# Antibody Fv variants against a bacterial plasmid stabilization protein

The target was a plasmid stabilization protein from bacteria.

Target sequence: MRLAWQSQAKVEFVEALKYYRDQAGLDIARDFNQATMQAAQRLLDYPEMGAQTGHGARRFVLHDYPYTLVYRVMPETIIIVAVAHHSRRPGYWAGRR

Starting Fv, numbered sequentially along each chain: VH: DVQLKQSGPGLVQPSQSLSITCTVSGFSLTDYAVHWVRQSPGKGLEWLGVIPRGDLTFYNAAFISRLTISKDNSKSQVFFKMNSLQANDTGIYYCGRAESEGAMAYWGQGTSVTVSS VL: DIQMTQTTSSLSASLGDRVTISCRASQDIENYLNWYQQKPDGTVKLLIYYTDKLQSGVPSRFSGSGSGTDYSLTISNLEQEDIATYFCQQSVKTPFTFGGGTKLEIK

Predicted structure:
């Protein structure tokens, strides 16, 4: 099982990292990075643990941060479709492939 | 213009709680983090915590047992509450807006706090 | 916690002088070093962030340098308004600790 990132999800992840680095400090940004990567690893281990959210996607809420990983399960691949801040409109990512 | 205005009277009796409201203007609490620091004669400047966008708050571990930072985005207010104050908590308490690399670019005017016996 | 040390607590200089204030960290802080100015009335202003980045609105006579554990703030062409206490702060690891301050006076 491989992990892949949709390009807009990668942009969202980098934006979130820069936000925490700038607004809170470097170790807090590193903690966000670690929390995100640990969540992604859990999805590789248990692809269907996230709740279904329509458009062929699942969602997994980060425990300590106001972000949700939106992902699709493909043969041999988990695709991260969004790193969604909880203030975004539900389903704004739905057109992503 | 970015402003942070602090409320709260400065005299607190030992073992009482301190409450300070930081009212902000010129920016949104949904975009920018607010940090809290204090300055005391014995310890100088001490970082107390930060509340970034969302509900997650980060604290200096030395204060986490008695400090709560919260906010109301719609009122543009950040709330600081510290319990069980003692004489060595006497100092000036500041809120400030983060700008880049964890730095506080805009500071409130400060709230002078005296813990009397 | 990362300890920040400003070994010089008080410094006197003349108008027009070039002044350097030092700050040392107890471990590598990866250039996450900020400088603040506190005026005698208590108002605090960010001067420099990330070692050498000048905050908007701060005069170019202020500059920062350093790496690893050793950092400096330089004030060229000292002016009367520069009477203040200067603090360094690291923003690499919580708690984001400050130096003890260097009080600058004009003689």
């Amino acid at each position: 099982m491989r992990l892949a990132w949709q390009s807009q999800a990668k942009v969202e992840f980098v934006e979130a990292l820069k936000y925490y680095r700038d607004q809170a400090g470097l170790d807090i940004a590193r903690d966000f990075n670690q929390a995100t990567m640990q969540a992604a690893q859990r999805l590789l281990d248990y692809p269907e643990m996230g709740a279904q959210t329509g458009h062929g996607a699942r969602r997994f809420v980060l425990h300590d941060y106001p972000y949700t990983l939106v992902y699709r399960v493909m043969p041999e691949t988990i695709i991260i479709v969004a790193v969604a801040h909880h203030s975004r409109r539900p389903g704004y990512w739905a057109g992503r492939r | 213009d970015v402003q942070l205005k602090q409320s709260g009277p400065g005299l607190v009796q030992p073992s009482q709680s301190l409450s300070i409201t930081c009212t902000v203007s010129g920016f949104s609490l949904t975009d920018y983090a607010v940090h809290w620091v204090r300055q005391s004669p014995g310890k100088g400047l001490e970082w107390l915590g930060v509340i970034p966008r969302g509900d997650l708050t980060f604290y200096n571990a030395a204060f986490i047992s008695r400090l709560t930072i919260s906010k109301d985005n719609s009122k543009s207010q950040v709330f600081f509450k510290m319990n069980s104050l003692q004489a060595n908590d006497t100092g000036i308490y500041y809120c400030g807006r983060a700008e880049s690399e964890g730095a506080m670019a805009y500071w409130g005017q400060g709230t002078s706090v005296t813990v009397s016996s | 916690d990362i300890q920040m040390t400003q070994t010089t607590s008080s410094l006197s200089a003349s108008l027009g002088d070039r002044v350097t204030i030092s700050c040392r960290a107890s471990q590598d802080i990866e250039n996450y070093l900020n400088w603040y100015q506190q005026k005698p009335d208590g108002t605090v202003k960010l001067l420099i962030y990330y070692t050498d980045k000048l905050q908007s609105g701060v005069p170019s006579r202020f500059s920062g340098s350093g790496s690893g554990t050793d950092y400096s703030l330089t004030i060229s062409n000292l002016e009367q308004e520069d009477i203040a206490t200067y603090f360094c702060q690291q923003s690499v690891k919580t708690p984001f600790t400050f130096g003890g301050g260097t009080k600058l006076e004009i003689k």

All structures and binding effects described here were computed, and none were measured.

## Heavy His35→Arg

Heavy His35 in CDR-H1 hydrogen-bonded to the backbone of target Gln23 and lay against target Ala24. Replacing it with arginine was expected to hurt badly, and the starting design remained the parent.

Arginine bonded to the backbone of target Asp22 instead, and the pose shifted. Heavy Asp55 reached target Tyr19 and Tyr20, while heavy Arg53 lost target Tyr67 and His85. The long, charged side chain probably could not fit without displacing the Fv.

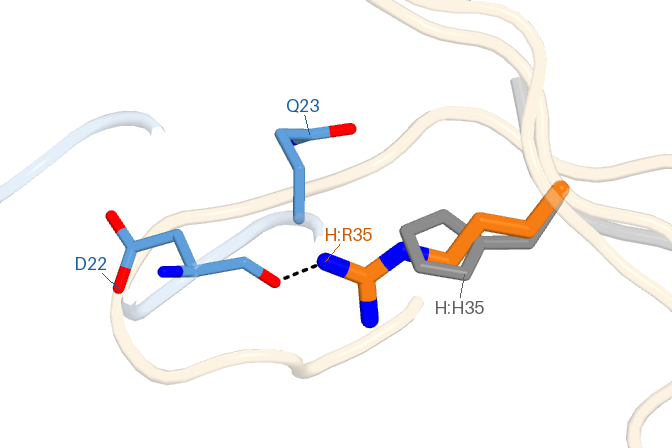
Heavy His35→Arg near target Asp22 and Gln23, with the old binder laid onto the new pose, the old side chain in gray, the new in orange and the target in blue. These views use one predicted model apiece and draw its polar contacts as dashes; some don't hold up in repeat predictions, and the text doesn't count them.

## Heavy Tyr32→Asp / light Ser91→Phe / light Phe96→Arg

Heavy Tyr32 grazed target Tyr19 and Gln23. In CDR-L3, light Ser91 shared a backbone hydrogen bond with target Leu26, and light Phe96 covered target Ala24, Gly25 and Ile28. Together, the mutations were expected to make little difference and were not kept.

Heavy Asp32 bonded to target Gln23, light Phe91 met target Gln23 through Gly25, and light Arg96 formed a salt bridge with target Asp27. Losses elsewhere, including heavy Glu99's backbone bond to target Gln23, may have offset these gains.

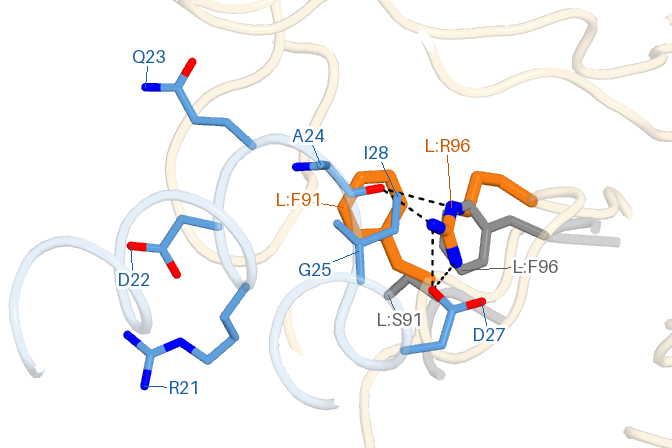
Light Ser91→Phe and Phe96→Arg beside target Gln23, Ala24, Gly25, Asp27 and Ile28.

## Heavy Ser100→Thr

Heavy Ser100 in CDR-H3 made only slight contact with target Asp22. Threonine was expected to help, and this variant became the parent.

The new residue hydrogen-bonded to target Asp22. Serine also carries a hydroxyl, so the benefit may have come from how the branched side chain settled the loop, rather than from the bond itself.

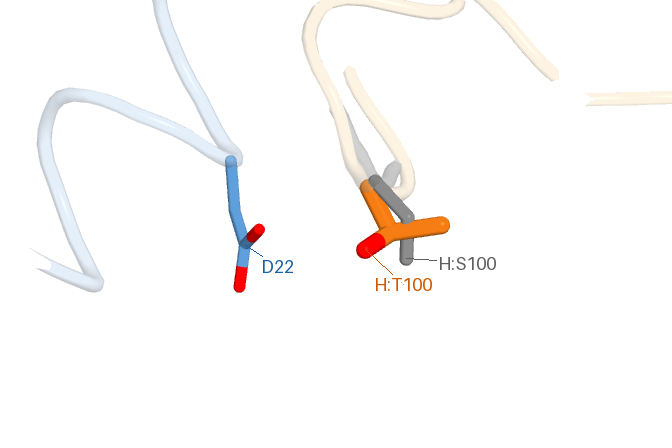
Heavy Ser100→Thr next to target Asp22.

## Heavy Glu101→Tyr

Heavy Glu101 formed a salt bridge with target Arg21 and a backbone bond to target Asp22, whose negative charge lay close to its own. The change to tyrosine was expected to help and was carried forward.

Tyrosine kept the backbone bond and rested against target Arg21. Light Lys93 gained contact with target Asp27, although some heavy-chain packing was lost. Relieving the charge repulsion while still covering the arginine plausibly outweighed the lost salt bridge.

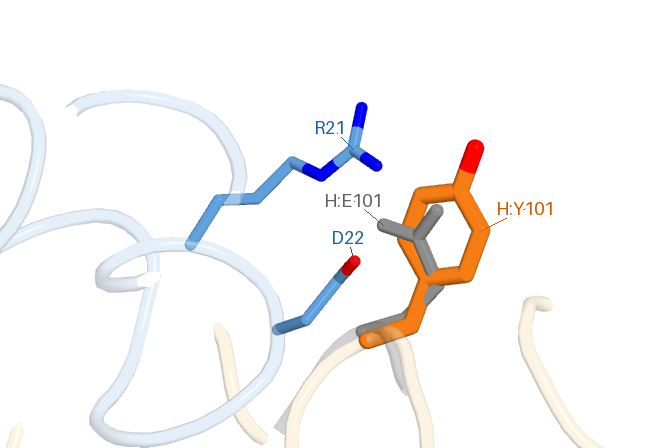
Heavy Glu101→Tyr with target Arg21 and Asp22.

## Heavy Arg53→His

Heavy Arg53 in CDR-H2 lay against target Tyr19 and His85, bonded to target Tyr67, and reached Tyr19 with a backbone bond. With histidine there, no real change in binding was expected, so arginine stayed.

Histidine kept the backbone bond, hydrogen-bonded to the same target residues and also touched target Tyr20. The richer contacts brought no advantage, suggesting that this patch accepted different polar side chains about equally.

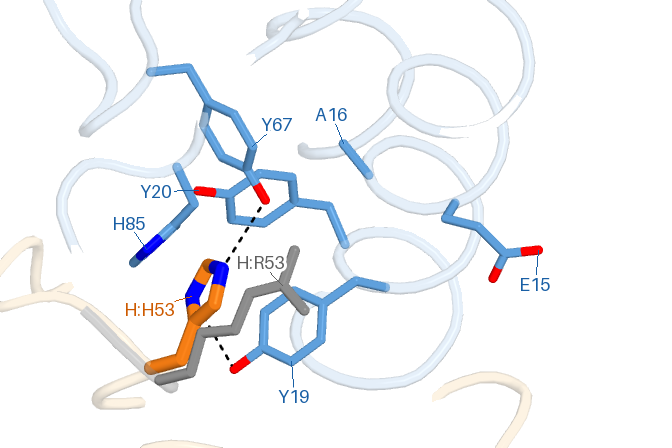
Heavy Arg53→His among target Tyr19, Tyr20, Tyr67 and His85.

## Heavy Pro52→Ile / Arg53→Pro / Tyr101→Phe

Heavy Pro52 touched target Tyr19, heavy Arg53 engaged target Tyr19, Tyr67 and His85, and heavy Tyr101 met target Arg21 and Asp22. This combination was expected to hurt severely and was dropped.

Heavy Phe101 preserved the tyrosine's contacts, and heavy Ile52 met target Tyr20 and Ala24. Heavy Pro53 retained only packing against target Tyr19, and light Ser91 lost its bond to target Leu26. Proline has no backbone NH to donate, making it a likely culprit, though it was not tested alone.

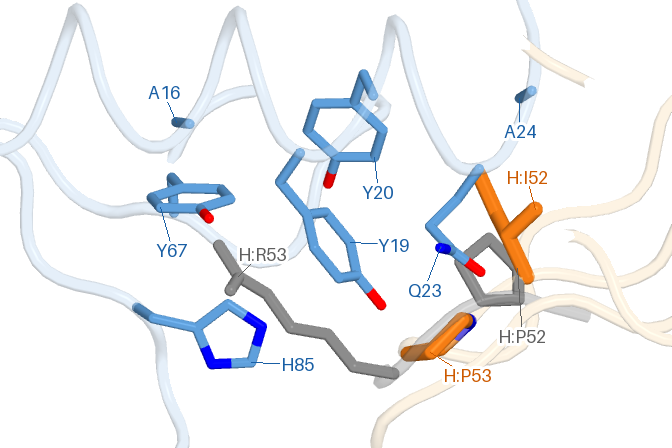
Heavy Arg53→Pro and Pro52→Ile near target Tyr19, Tyr20, Ala24, Tyr67 and His85.

## Heavy Ala33→Gly / heavy Pro52→Leu / light Phe96→Leu

Heavy Ala33 touched target Gln23 and bonded to it through the backbone. Heavy Pro52 met target Tyr19, and light Phe96 lay over target Ala24 and Gly25. The set was expected to help, and it became the new parent.

Heavy Gly33 kept the backbone bond, while heavy Leu52 spread across target Tyr19, Tyr20, Gln23 and Ala24. Heavy Leu56 gained target Tyr20, and light Leu96 only brushed target Ala24. Glycine may have made room for leucine against the target helix, but no mutation could be credited individually.

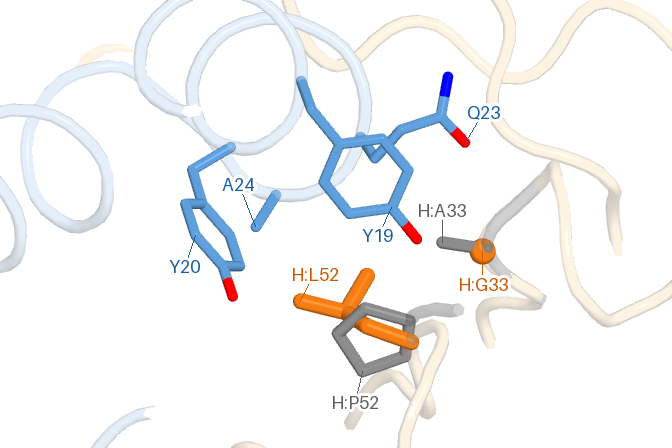
Heavy Pro52→Leu and Ala33→Gly facing target Tyr19, Tyr20, Gln23 and Ala24.

## Heavy Leu52→Ser / heavy Tyr101→Gln / light Thr94→Phe

Heavy Leu52 covered the target helix, heavy Tyr101 met target Arg21 and Asp22, and light Thr94 touched target Ile28. These mutations were expected to hurt greatly, and the parent stood.

The variant could not be placed reliably, so its contacts were unknown. Lost hydrophobic packing in the heavy chain or added bulk in the light chain could have contributed.

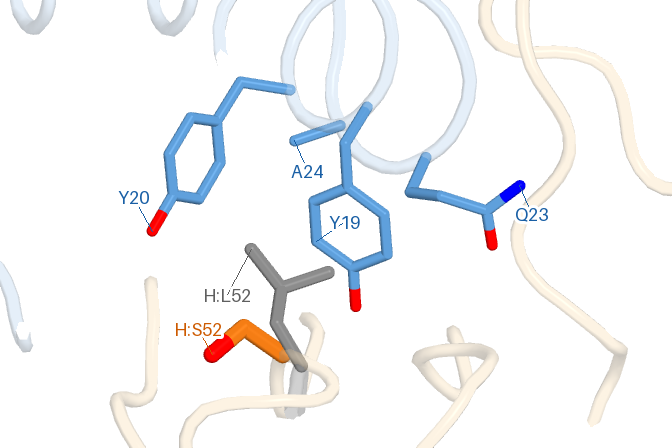
Heavy Leu52→Ser, laid onto the earlier design's pose, near target Tyr19, Tyr20, Gln23 and Ala24.

## Light Tyr32→Phe

Light Tyr32 in CDR-L1 rested against target Arg21 and Leu26. Removing its hydroxyl was expected neither to help nor to hurt, and tyrosine was retained.

Phenylalanine made the same contacts, which suggested that the ring did the work.

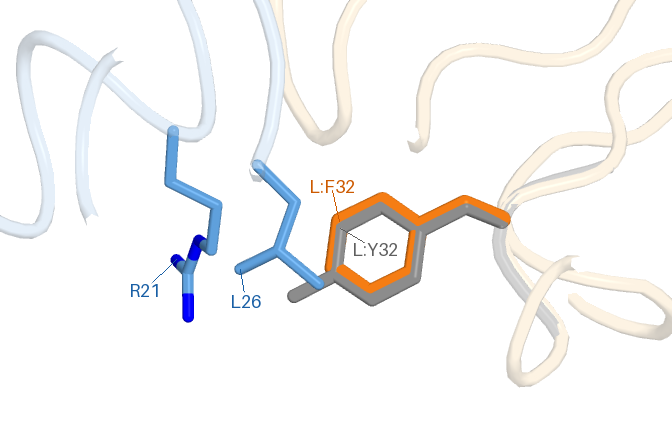
Light Tyr32→Phe with target Arg21 and Leu26.

## Heavy Leu52→Tyr

Heavy Leu52 contacted target Tyr19, Tyr20, Gln23 and Ala24. Tyrosine in its place was expected to hurt substantially and was discarded.

The ring no longer met target Gln23, and heavy Leu56 lost target Tyr20. A large, rigid aromatic probably fitted this helical surface less well than a compact aliphatic side chain.

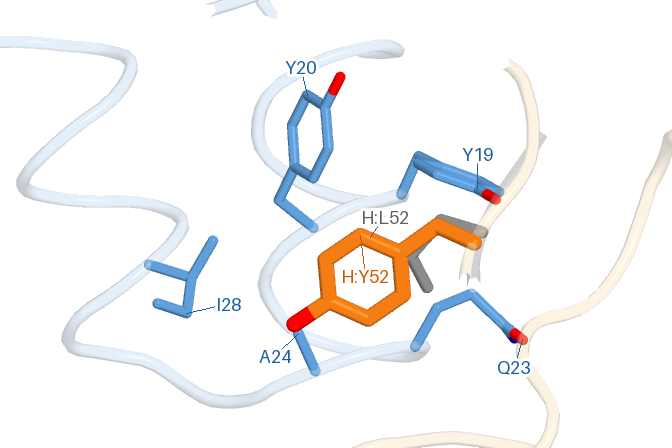
Heavy Leu52→Tyr against target Tyr19, Tyr20, Gln23 and Ala24.

## Heavy Asp31→Leu / Gly33→Ile / Arg53→Lys

Heavy Asp31 skimmed target Tyr19, heavy Gly33 bonded to target Gln23, and heavy Arg53 engaged target Tyr19, Tyr67 and His85. Changing them together was expected to hurt badly, leaving the parent in place.

Heavy Leu31 stayed peripheral, and heavy Lys53 reproduced arginine's contacts. Heavy Ile33 pressed against target Tyr19, Gln23 and Ala24, while heavy Leu52 lost target Tyr19 and Gln23. Competition for that space seemed the likeliest cause, although this variant did not isolate it.

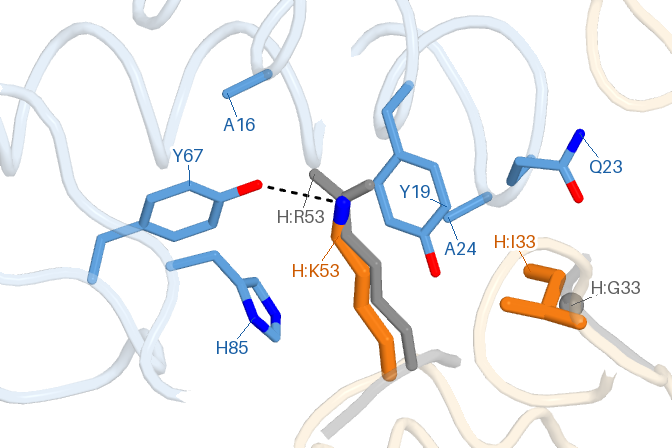
Heavy Arg53→Lys and Gly33→Ile near target Tyr19, Gln23, Ala24, Tyr67 and His85.

## Heavy Tyr32→Asp / Leu52→Val / Thr100→Pro

Heavy Tyr32 lightly touched target Tyr19 and Gln23, heavy Leu52 covered the helix, and heavy Thr100 bonded to target Asp22. Binding was expected to stay about level, and the mutations were not adopted.

Heavy Val52 held only target Tyr19 and Gln23, and heavy Asp32 and Pro100 made marginal contact. Heavy Glu99 lost its bond to target Gln23. A backbone bond from heavy Asp31 to target Tyr19, and contact between heavy Phe58 and target Ala24, may have compensated.

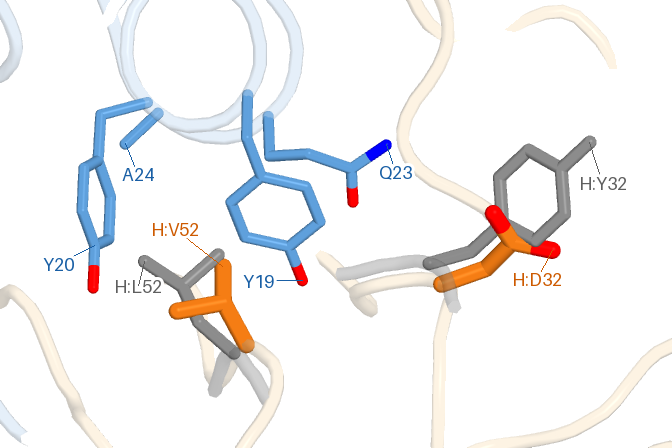
Heavy Leu52→Val and Tyr32→Asp beside target Tyr19, Tyr20, Gln23 and Ala24.

## Heavy Thr100→His

Heavy Thr100 hydrogen-bonded to target Asp22. Histidine was expected to have little effect, so threonine remained.

Histidine only grazed target Asp22, and heavy Ala98 replaced heavy Glu99 in bonding to target Gln23. The bond to Asp22 thus appeared dispensable, and the contacts did not fully explain threonine's earlier advantage over serine.

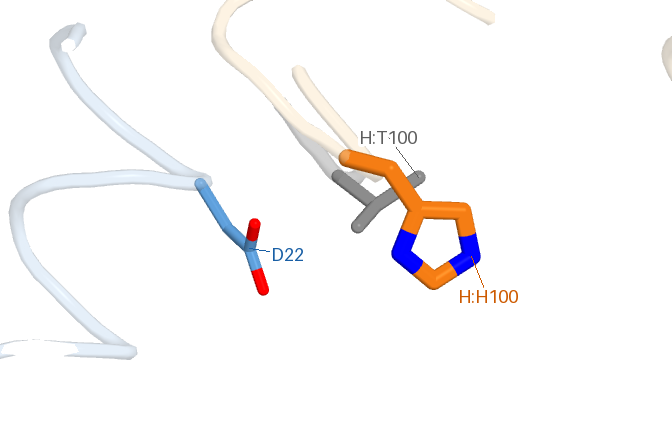
Heavy Thr100→His next to target Asp22.

## Heavy Arg53→Asn

Heavy Arg53 spanned target Tyr19, Tyr67 and His85. Shortening it to asparagine was expected to be roughly neutral, and the parent was unchanged.

Asparagine lost target Tyr67 but bonded to target His85 and kept the backbone bond to target Tyr19. As with histidine, that backbone bond seemed to matter more than length or charge.

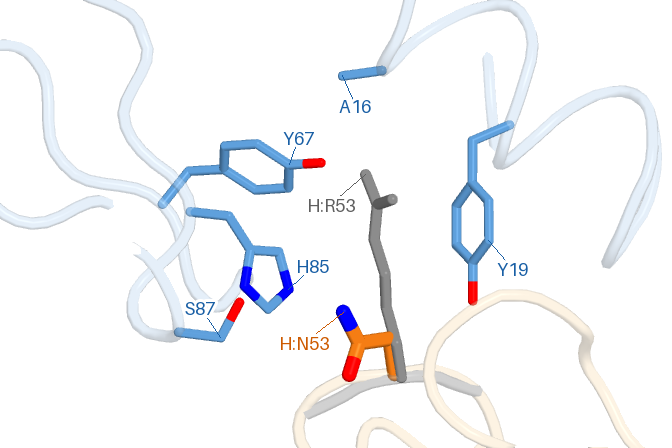
Heavy Arg53→Asn with target Tyr19, Tyr67 and His85.

## Heavy Gly33→Met

Heavy Gly33 contributed only a backbone bond to target Gln23. Methionine was expected to hurt severely and was not kept.

It retained the bond and covered target Tyr19, Tyr20, Gln23 and Ala24, but heavy Leu52 lost most of that surface. This single mutation supported the inference that bulk at heavy position 33 crowded out the leucine.

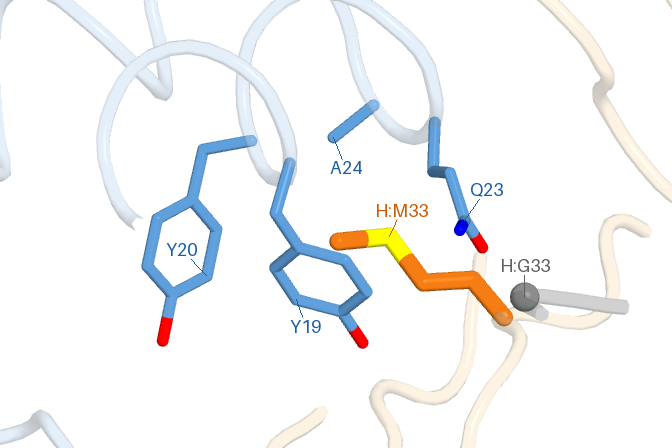
Heavy Gly33→Met facing target Tyr19, Tyr20, Gln23 and Ala24.

## The resulting design and what the predictions favored

The best design carried heavy Ala33→Gly / Pro52→Leu / Ser100→Thr / Glu101→Tyr and light Phe96→Leu. It was predicted to bind far better than the starting Fv, with a confidently modelled interface.

Its sequence: VH: DVQLKQSGPGLVQPSQSLSITCTVSGFSLTDYGVHWVRQSPGKGLEWLGVILRGDLTFYNAAFISRLTISKDNSKSQVFFKMNSLQANDTGIYYCGRAETYGAMAYWGQGTSVTVSS VL: DIQMTQTTSSLSASLGDRVTISCRASQDIENYLNWYQQKPDGTVKLLIYYTDKLQSGVPSRFSGSGSGTDYSLTISNLEQEDIATYFCQQSVKTPLTFGGGTKLEIK

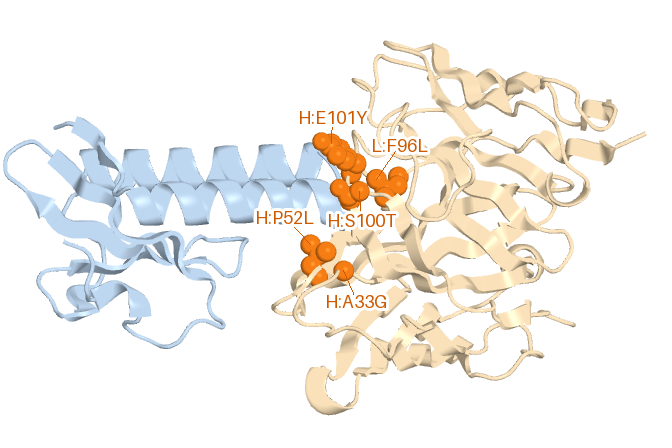
The whole complex, with the target in pale blue, the binder in pale orange and the side chains that differ from the start as orange spheres.

The predictions favored a close fit around the target stretch from Tyr19 to Arg30. Backbone bonds anchored heavy Gly33 and Glu99 to target Gln23, heavy Arg53 to target Tyr19, heavy Tyr101 and Gly102 to target Asp22, and light Ser91 and Val92 to target Leu26 and Asp27. Heavy Leu56 and Phe58 covered target Tyr65, and light Glu30 paired with target Arg30.

Against the target helix, the favored arrangement was a compact aliphatic residue at heavy 52, with glycine at heavy 33 and histidine at heavy 35. Target Arg21 suited aromatic rings at heavy 101 and light 32. Heavy 53 accepted arginine, histidine or asparagine, while heavy 100 did better with threonine than serine and tolerated histidine.

The predictions argued against bulk at heavy 33, arginine at heavy 35, tyrosine at heavy 52, glutamate at heavy 101 beside target Asp22 and, less certainly, proline at heavy 53. Added contacts were not favored when they displaced a well-placed neighbor.